# A minibinder against a putative Fis-like DNA-binding protein

A tyrosine, part aromatic ring and part hydrogen-bonding group, sits on a helix of this putative Fis-like DNA-binding protein from Gammaproteobacteria, just ahead of an acidic loop. A script made swaps in a 66-residue minibinder against this target, each time starting from the best so far, the working design. Every structure and outcome here was computed, and none was measured.

Target sequence: MNAKVTPIIAGDTSGSEATRLKQCVREELDNYFATLDGEQPCDLHKLVMCEVEEALIRYLMEYCQENQSRVAAYLGLNRGTLRKRLMDYSISAS

Starting binder: SNDLEKELKGMNSEEKMKKIREEHEKAMRGKAKDRKRMRKQLQRLVFVSRDEEVLELAVEYIRELR

Structure prediction before any mutation:
């Protein structure tokens, strides 16, 4: 008799291989293109990636209690790169 | 990431609308590069804003700045 192990992820209502994050990106882009109503996007790669990166860094700054060395280590970034991102995103380090 | 989005942070909807109209008027009086910059700023605003009035105004101005 096999142990039936089906991954059960709390809050996940989808059985597909598309993660919730991938689904969120699709939903946001569907809304974005619908709102643009035929206008062409500009710099879309930068727009999406910067939005995600800011959220990630804000989360880790809280999680790591503003320890920039630890945040940089978790992200796989050097301290200089992290510090530039903090400035670019106006993330307070207090 | 540009000036407009940052300037609107913390404003209520009416204040945002007023600021967007002011910047649009400046861009319409400016050179082609000023209009292109404003159009890019408005497109970023459409991506990040949850304010229906802001979104409607931004798309209207994007069309005017072609």
């Amino acid at each position: 008799m096999n142990a039936k192990v089906t991954p059960i992820i709390a809050g996940d209502t989808s059985g597909s291989e598309a993660t919730r994050l991938k689904q969120c990106v699709r939903e946001e882009l569907d809304n974005y293109f619908a709102t643009l109503d035929g206008e062409q996007p500009c710099d879309l790669h930068k727009l999406v990636m910067c939005e995600v990166e800011e959220a990630l860094i804000r989360y880790l700054m809280e999680y790591c209690q503003e320890n920039q060395s630890r945040v940089a280590a978790y992200l796989g970034l050097n301290r200089g790169t992290l510090r530039k991102r903090l400035m670019d995103y106006s993330i307070s380090a207090s | 990431s540009n000036d407009l989005e940052k300037e609107l942070k913390g404003m209520n909807s009416e204040e945002k609308m007023k600021k967007i109209r002011e910047e649009h008027e400046k861009a319409m009086r400016g050179k082609a590069k000023d209009r292109k910059r404003m159009r890019k700023q408005l497109q970023r605003l459409v991506f990040v804003s949850r304010d229906e009035e802001v979104l409607e105004l931004a798309v209207e101005y994007i069309r005017e700045l072609r």

## The binder's helices and loops

The starting design had no reliably predicted position on the target.

Round 1 swapped V to L at position 46 in binder helix 3, R to M at position 50 in the following loop, and I to E at position 62 in helix 4. The predicted interface was worse. With neither version convincingly placed, no contacts could explain why.

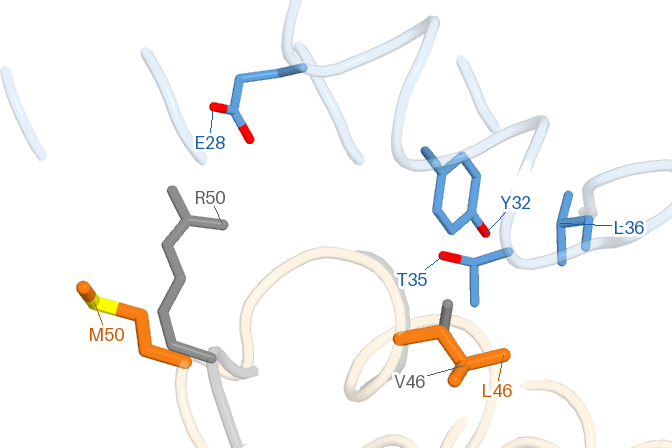
The swaps at 46 and 50 with target E28, Y32, T35 and L36, showing old side chains in gray, new ones in orange and target residues in blue. These views use one predicted model apiece and draw its polar contacts as dashes; a bond that most other predictions lack is treated as absent in the text.

Round 2 tried F to L at position 47, V to F at position 59 and I to V at position 62. The predicted effect was weaker binding. Reshuffling hydrophobic bulk across helices 3 and 4 left the placement uncertain.

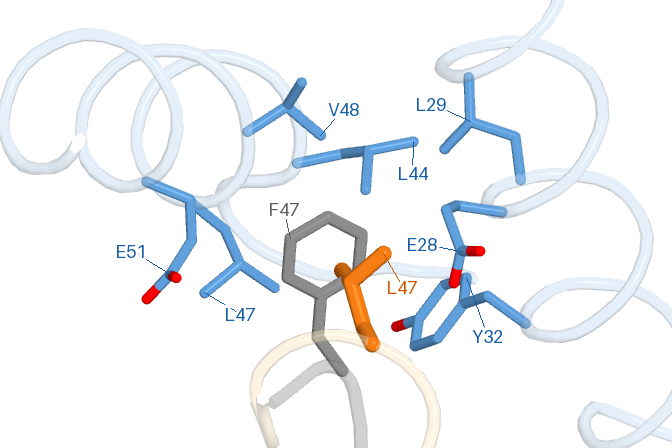
F to L at position 47, with target E28, Y32, L47 and E51.

With K to Y at position 6 in round 3, predicted affinity stayed about the same. Trading a charge for a ring in helix 1 did not settle the binder either.

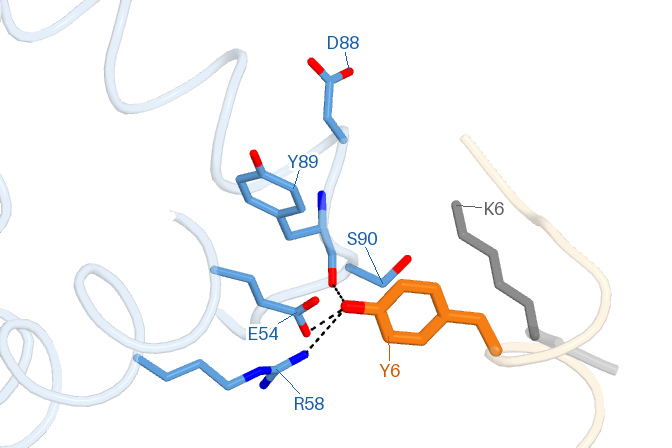
K to Y at position 6, with target E54, R58 and Y89.

Round 4 combined K to R at position 6, Q to A at position 43 and I to V at position 62. The modelled interface was poorer. Two side chains had shrunk, but there was no dependable complex in which to judge them.

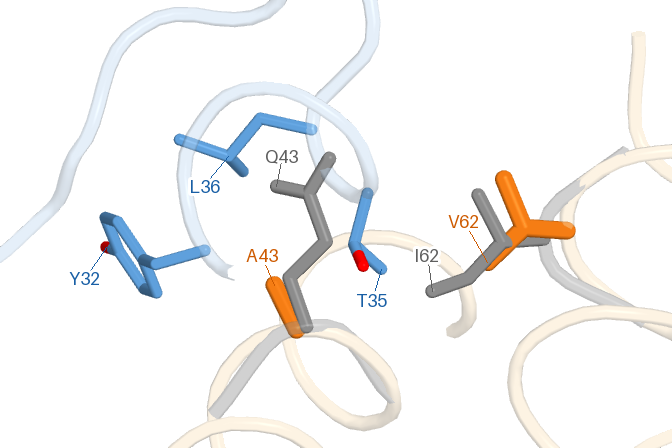
Q to A at position 43 and I to V at position 62, with target Y32, T35 and L36 and the old binder overlaid on the new pose.

Round 5 made K to E at position 40, R to E at position 50 and R to Y at position 66. Binding was expected to weaken. Losing three positive charges might suit an acidic target poorly, though no trustworthy contacts supported that reading.

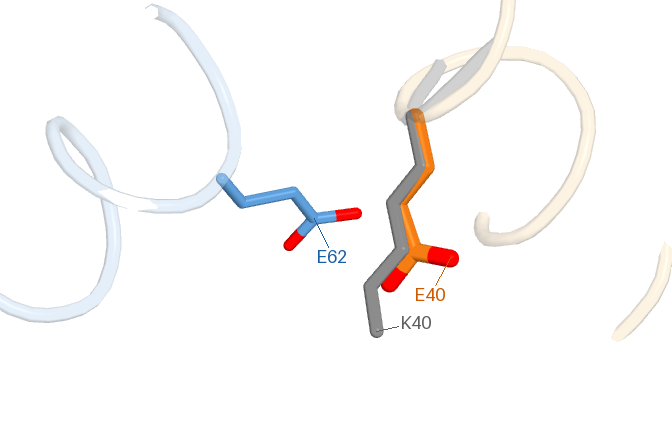
K to E at position 40, with target E62 and the old binder overlaid on the new pose.

In round 6, K to Q at position 9, F to P at position 47 and V to I at position 59 lowered predicted affinity. Proline tends to disrupt helices, but the binder remained unplaced and the cause unclear. The starting sequence was still the working design.

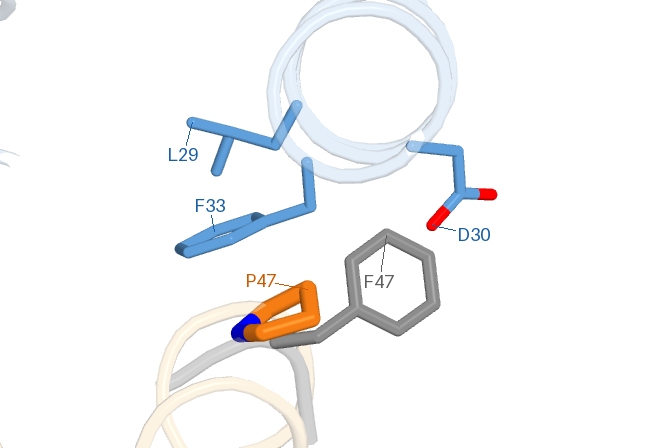
F to P at position 47, with target L29, D30 and F33 and the old binder overlaid on the new pose.

## The target face around Y32

Round 7 swapped Q to H at position 43. The predicted interface was far better, and this became the working design. The binder now had a defined position, with H43 hydrogen bonding to target Y32 and resting against target L36, P41 and C42. Glutamine can also hydrogen bond, so the advantage probably came from combining that ability with a compact, flat ring.

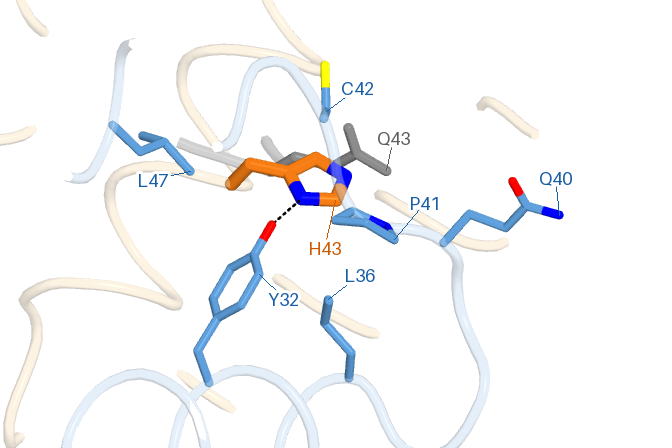
Q to H at position 43, with target Y32, L36, P41 and C42.

Round 8 tried L to F at position 55 in helix 4. The computed effect was much weaker binding, and the swap was dropped. Both side chains touched target T35, so the contacts did not explain the loss. The larger ring may have fitted poorly.

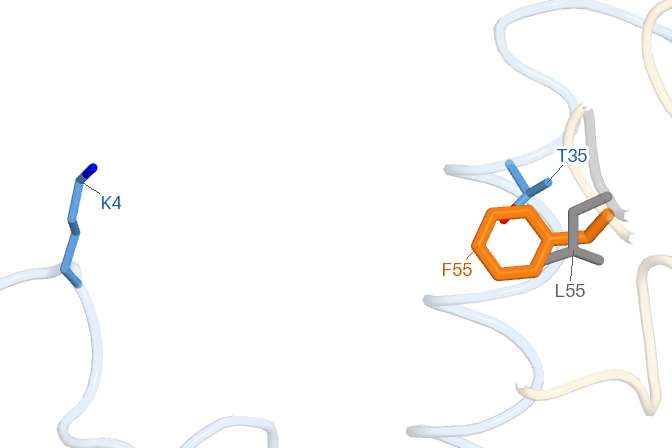
L to F at position 55, with target K4 and T35.

With F to E at position 47 in round 9, predicted affinity fell sharply. Binder F47 had lain against target E28, Y32, L47, V48 and E51, whereas the variant could not be placed reliably. A carboxylate presumably suited neither the hydrophobic patch nor its two flanking glutamates.

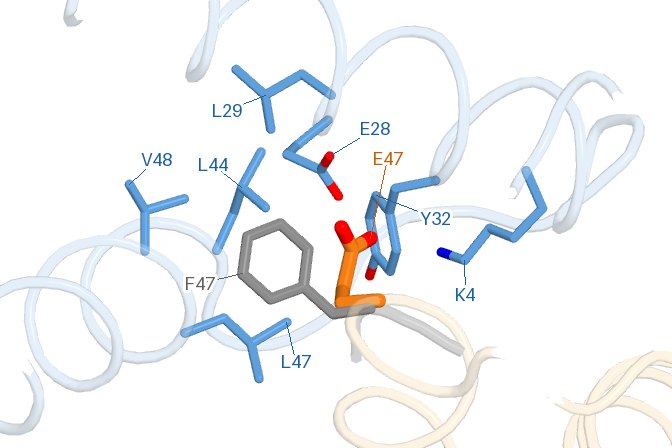
F to E at position 47, with target E28, Y32, L47 and V48 and the variant overlaid on the earlier pose.

Round 10 combined F to Y at position 47, S to D at position 49 and R to Y at position 66. The modelled interface was far worse, and the placement again became uncertain. Binder S49 had made no lasting contact, but R66 had formed a salt bridge with target E39. Removing that arginine, adding an acid or putting a hydroxyl into the hydrophobic patch could each have contributed.

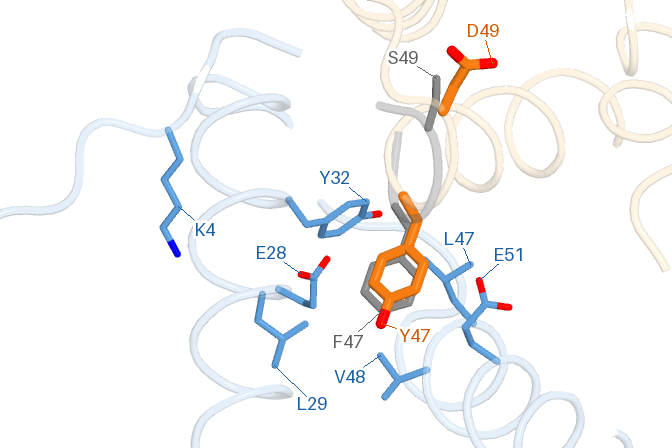
F to Y at position 47 and S to D at position 49, with target E28, Y32, L47 and E51.

## The target loop and the adjoining helices

Round 11 swapped H to L at position 43. Binding was expected to weaken, so histidine stayed. Leucine kept the packing against target L36, P41 and C42, but its hydrogen bond to target Y32 was a backbone one. Binder R39 gained a salt bridge with target E39 and a hydrogen bond to the backbone of target Q40, evidently too little to compensate. Hydrophobic bulk alone seemed unable to replace the polar ring.

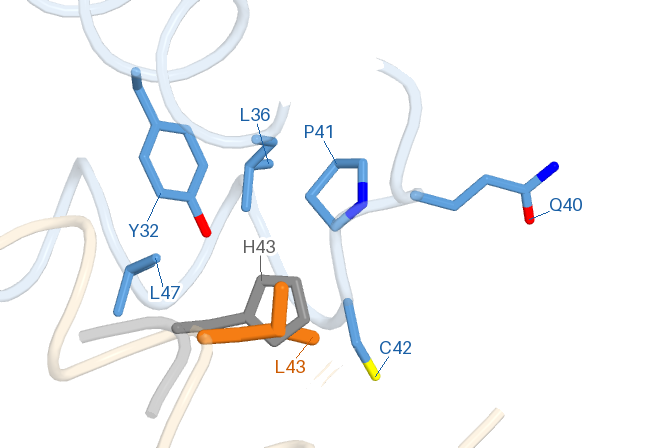
H to L at position 43, with target Y32, L36, P41 and C42.

In round 12, H to E at position 43, R to K at position 44 and E to A at position 52 greatly reduced predicted affinity. Binder K44 preserved the arginine's packing on target L47 and salt bridge with target E51, while position 52 made no persistent contact either way. Binder E43 still touched target P41 and made backbone hydrogen bonds with target Y32 and C42, but no longer packed on L36 or C42. That made it the likeliest cause, though it was not tested alone.

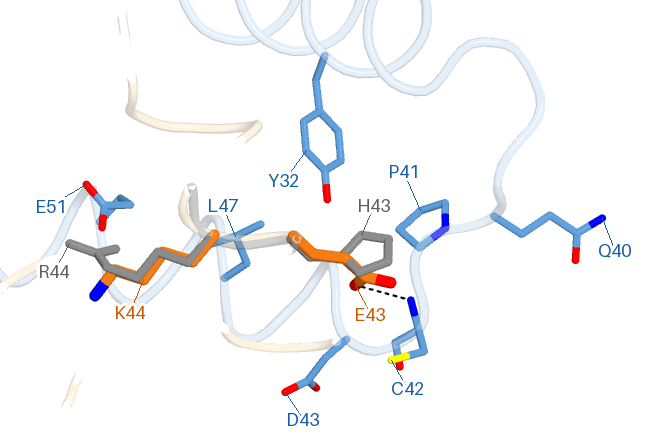
H to E at position 43 and R to K at position 44, with target Y32, P41, C42, L47 and E51.

Round 13 made R to N at position 44, V to I at position 59 and R to L at position 63. The predicted interface was far poorer, with no dependable placement. Binder V59 had touched target T35, R44 had paired with target E51, and R63 with target D37 and E39. Neutralizing both arginines plausibly cost the binder its hold on these acids.

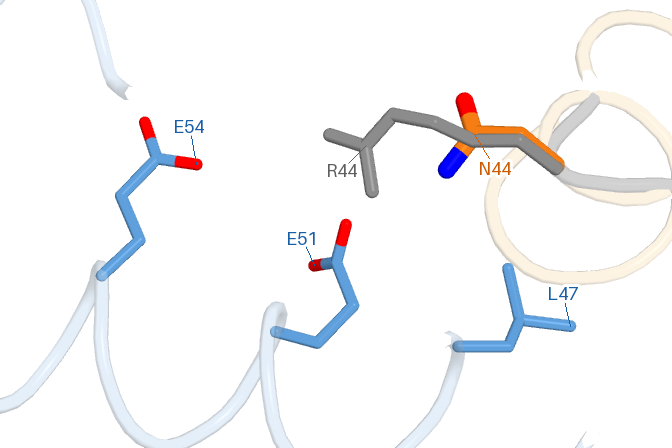
R to N at position 44, with target L47, E51 and E54.

Round 14 tried G to Y at position 10, E to K at position 25 and H to L at position 43. The predicted effect was weaker binding. Positions 10 and 25 made no lasting target contact, and binder L43 behaved as in round 11, which may account for the result. Binder K6 also lost its salt bridge with target E54, and K9 replaced it near the like-charged target R58. The round 7 sequence remained the working design.

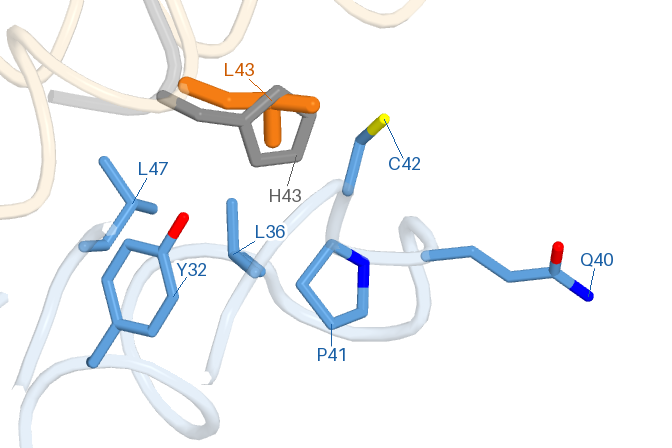
H to L at position 43, with target Y32, L36, P41 and C42.

## Binder helix 3 against target C42 and L47

In round 15, D to N at position 3, K to Y at position 40 and F to L at position 47 raised predicted affinity, and all three were carried forward. Position 3 stayed out of contact. Binder Y40 gave up the lysine's salt bridge with target D43 but spread across target D43, K46 and L47. Binder L47 kept the packing on target Y32, L47 and E51, lost that on E28 and V48, and made a backbone hydrogen bond to target K4.

The tyrosine's broader surface may have helped, but no swap could be credited alone. Leucine at 47 had also been part of the poorer variant of round 2, which had different accompanying swaps and lacked H43.

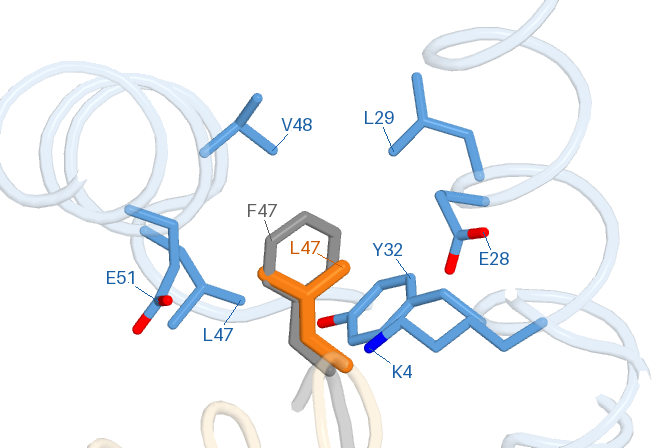
F to L at position 47, with target K4, Y32, L47 and E51.

Round 16 combined R to A at position 39, L to V at position 47 and R to I at position 50. The modelled interface was far worse than the working design's. Binder A39 no longer reached target C42, and V47 retained target Y32 and L47 but lost E51 and K4. Position 50 had no stable contact before or after. Shortening two interface side chains probably left gaps, and the salt bridge from binder K6 to target E54 went too.

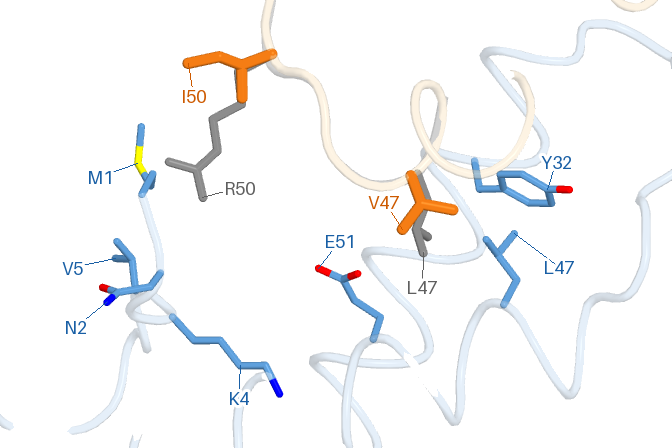
L to V at position 47 and R to I at position 50, with target K4, Y32, L47 and E51.

Round 17 swapped N to P at position 2, R to Y at position 39 and L to I at position 45. Binding was expected to strengthen, and this became the working design. Positions 2 and 45 made no sustained target contact, while binder Y39 lay on target C42 as the arginine had. Binder Y40 now also reached target C42, H43 reached target L47, and R50 paired with target E28, although R44 lost a salt bridge with target E54. Helix 3 may have seated more snugly, but the responsible swap was not isolated.

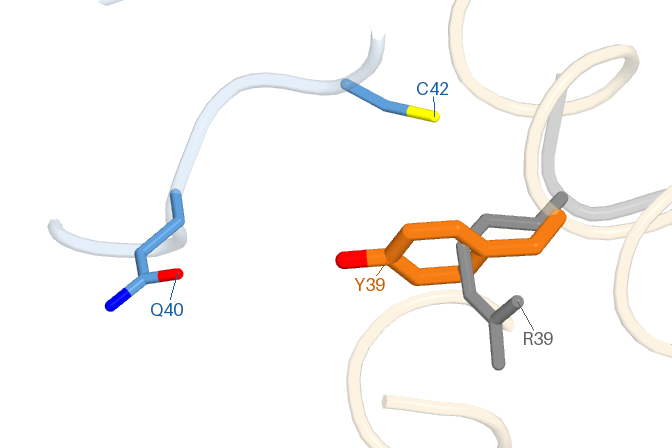
R to Y at position 39, with target Q40 and C42.

In round 18, K to Q at position 6, Y to F at position 40 and V to W at position 46 cut predicted affinity sharply. The binder could no longer be placed reliably. Binder V46 had nestled against target Y32, T35 and L36, where tryptophan may have been too large. The variant also lacked the hydroxyl of binder Y40 and the charge with which K6 had engaged target E54, so the blame was uncertain.

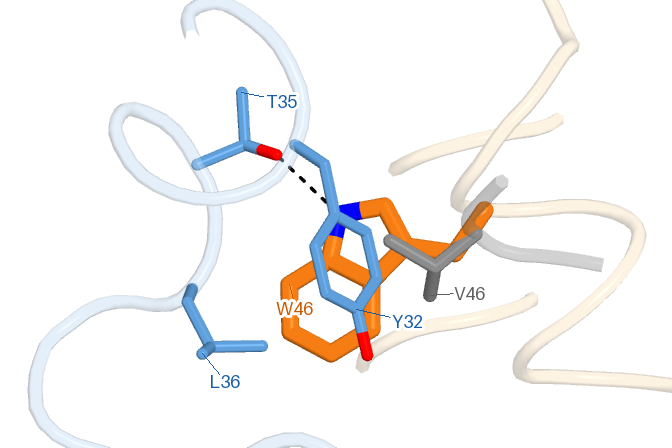
V to W at position 46, with target Y32, T35 and L36.

## The whole interface

The best design was that of round 17, with a confidently modelled interface predicted to be far better than the start.

Final binder: SPNLEKELKGMNSEEKMKKIREEHEKAMRGKAKDRKRMYYQLHRIVLVSRDEEVLELAVEYIRELR

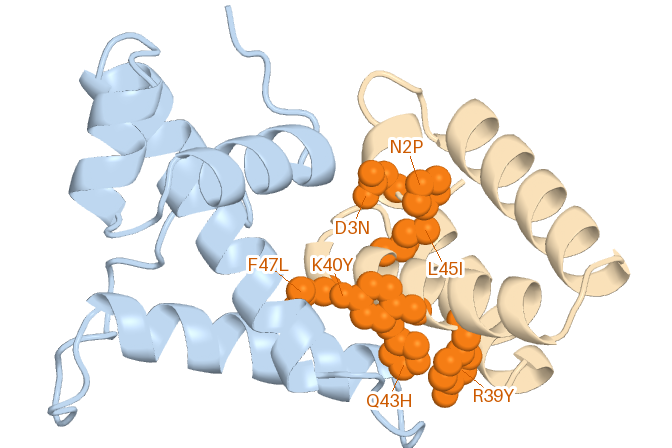
The final complex, with the target pale blue, the binder pale orange and side chains that differ from the start as orange spheres.

The predictions favored an interface built on binder helix 3. The clearest preference was histidine at 43, hydrogen bonding to target Y32 while packing into the adjoining loop. Beside it they favored valine at 46 and leucine or phenylalanine at 47. Tyrosines at 39 and 40 covered target C42 and its surroundings, though each arrived with other swaps. Binder L55 and V59 met target T35, and I62 lay against target E39.

Around this core, the modelled binder met the target's acids with positive charge: binder K6 with target E54, R50 with E28, R63 with D37 and E39, and R66 with E39. Binder R44 lay along target L47.

Predictions for single swaps argued against leucine at 43, glutamate at 47 and phenylalanine at 55. Less directly, the predictions disfavored glutamate at 43, tryptophan at 46, shortening the side chains at 39 and 47, and stripping away the arginines that face the target's acids.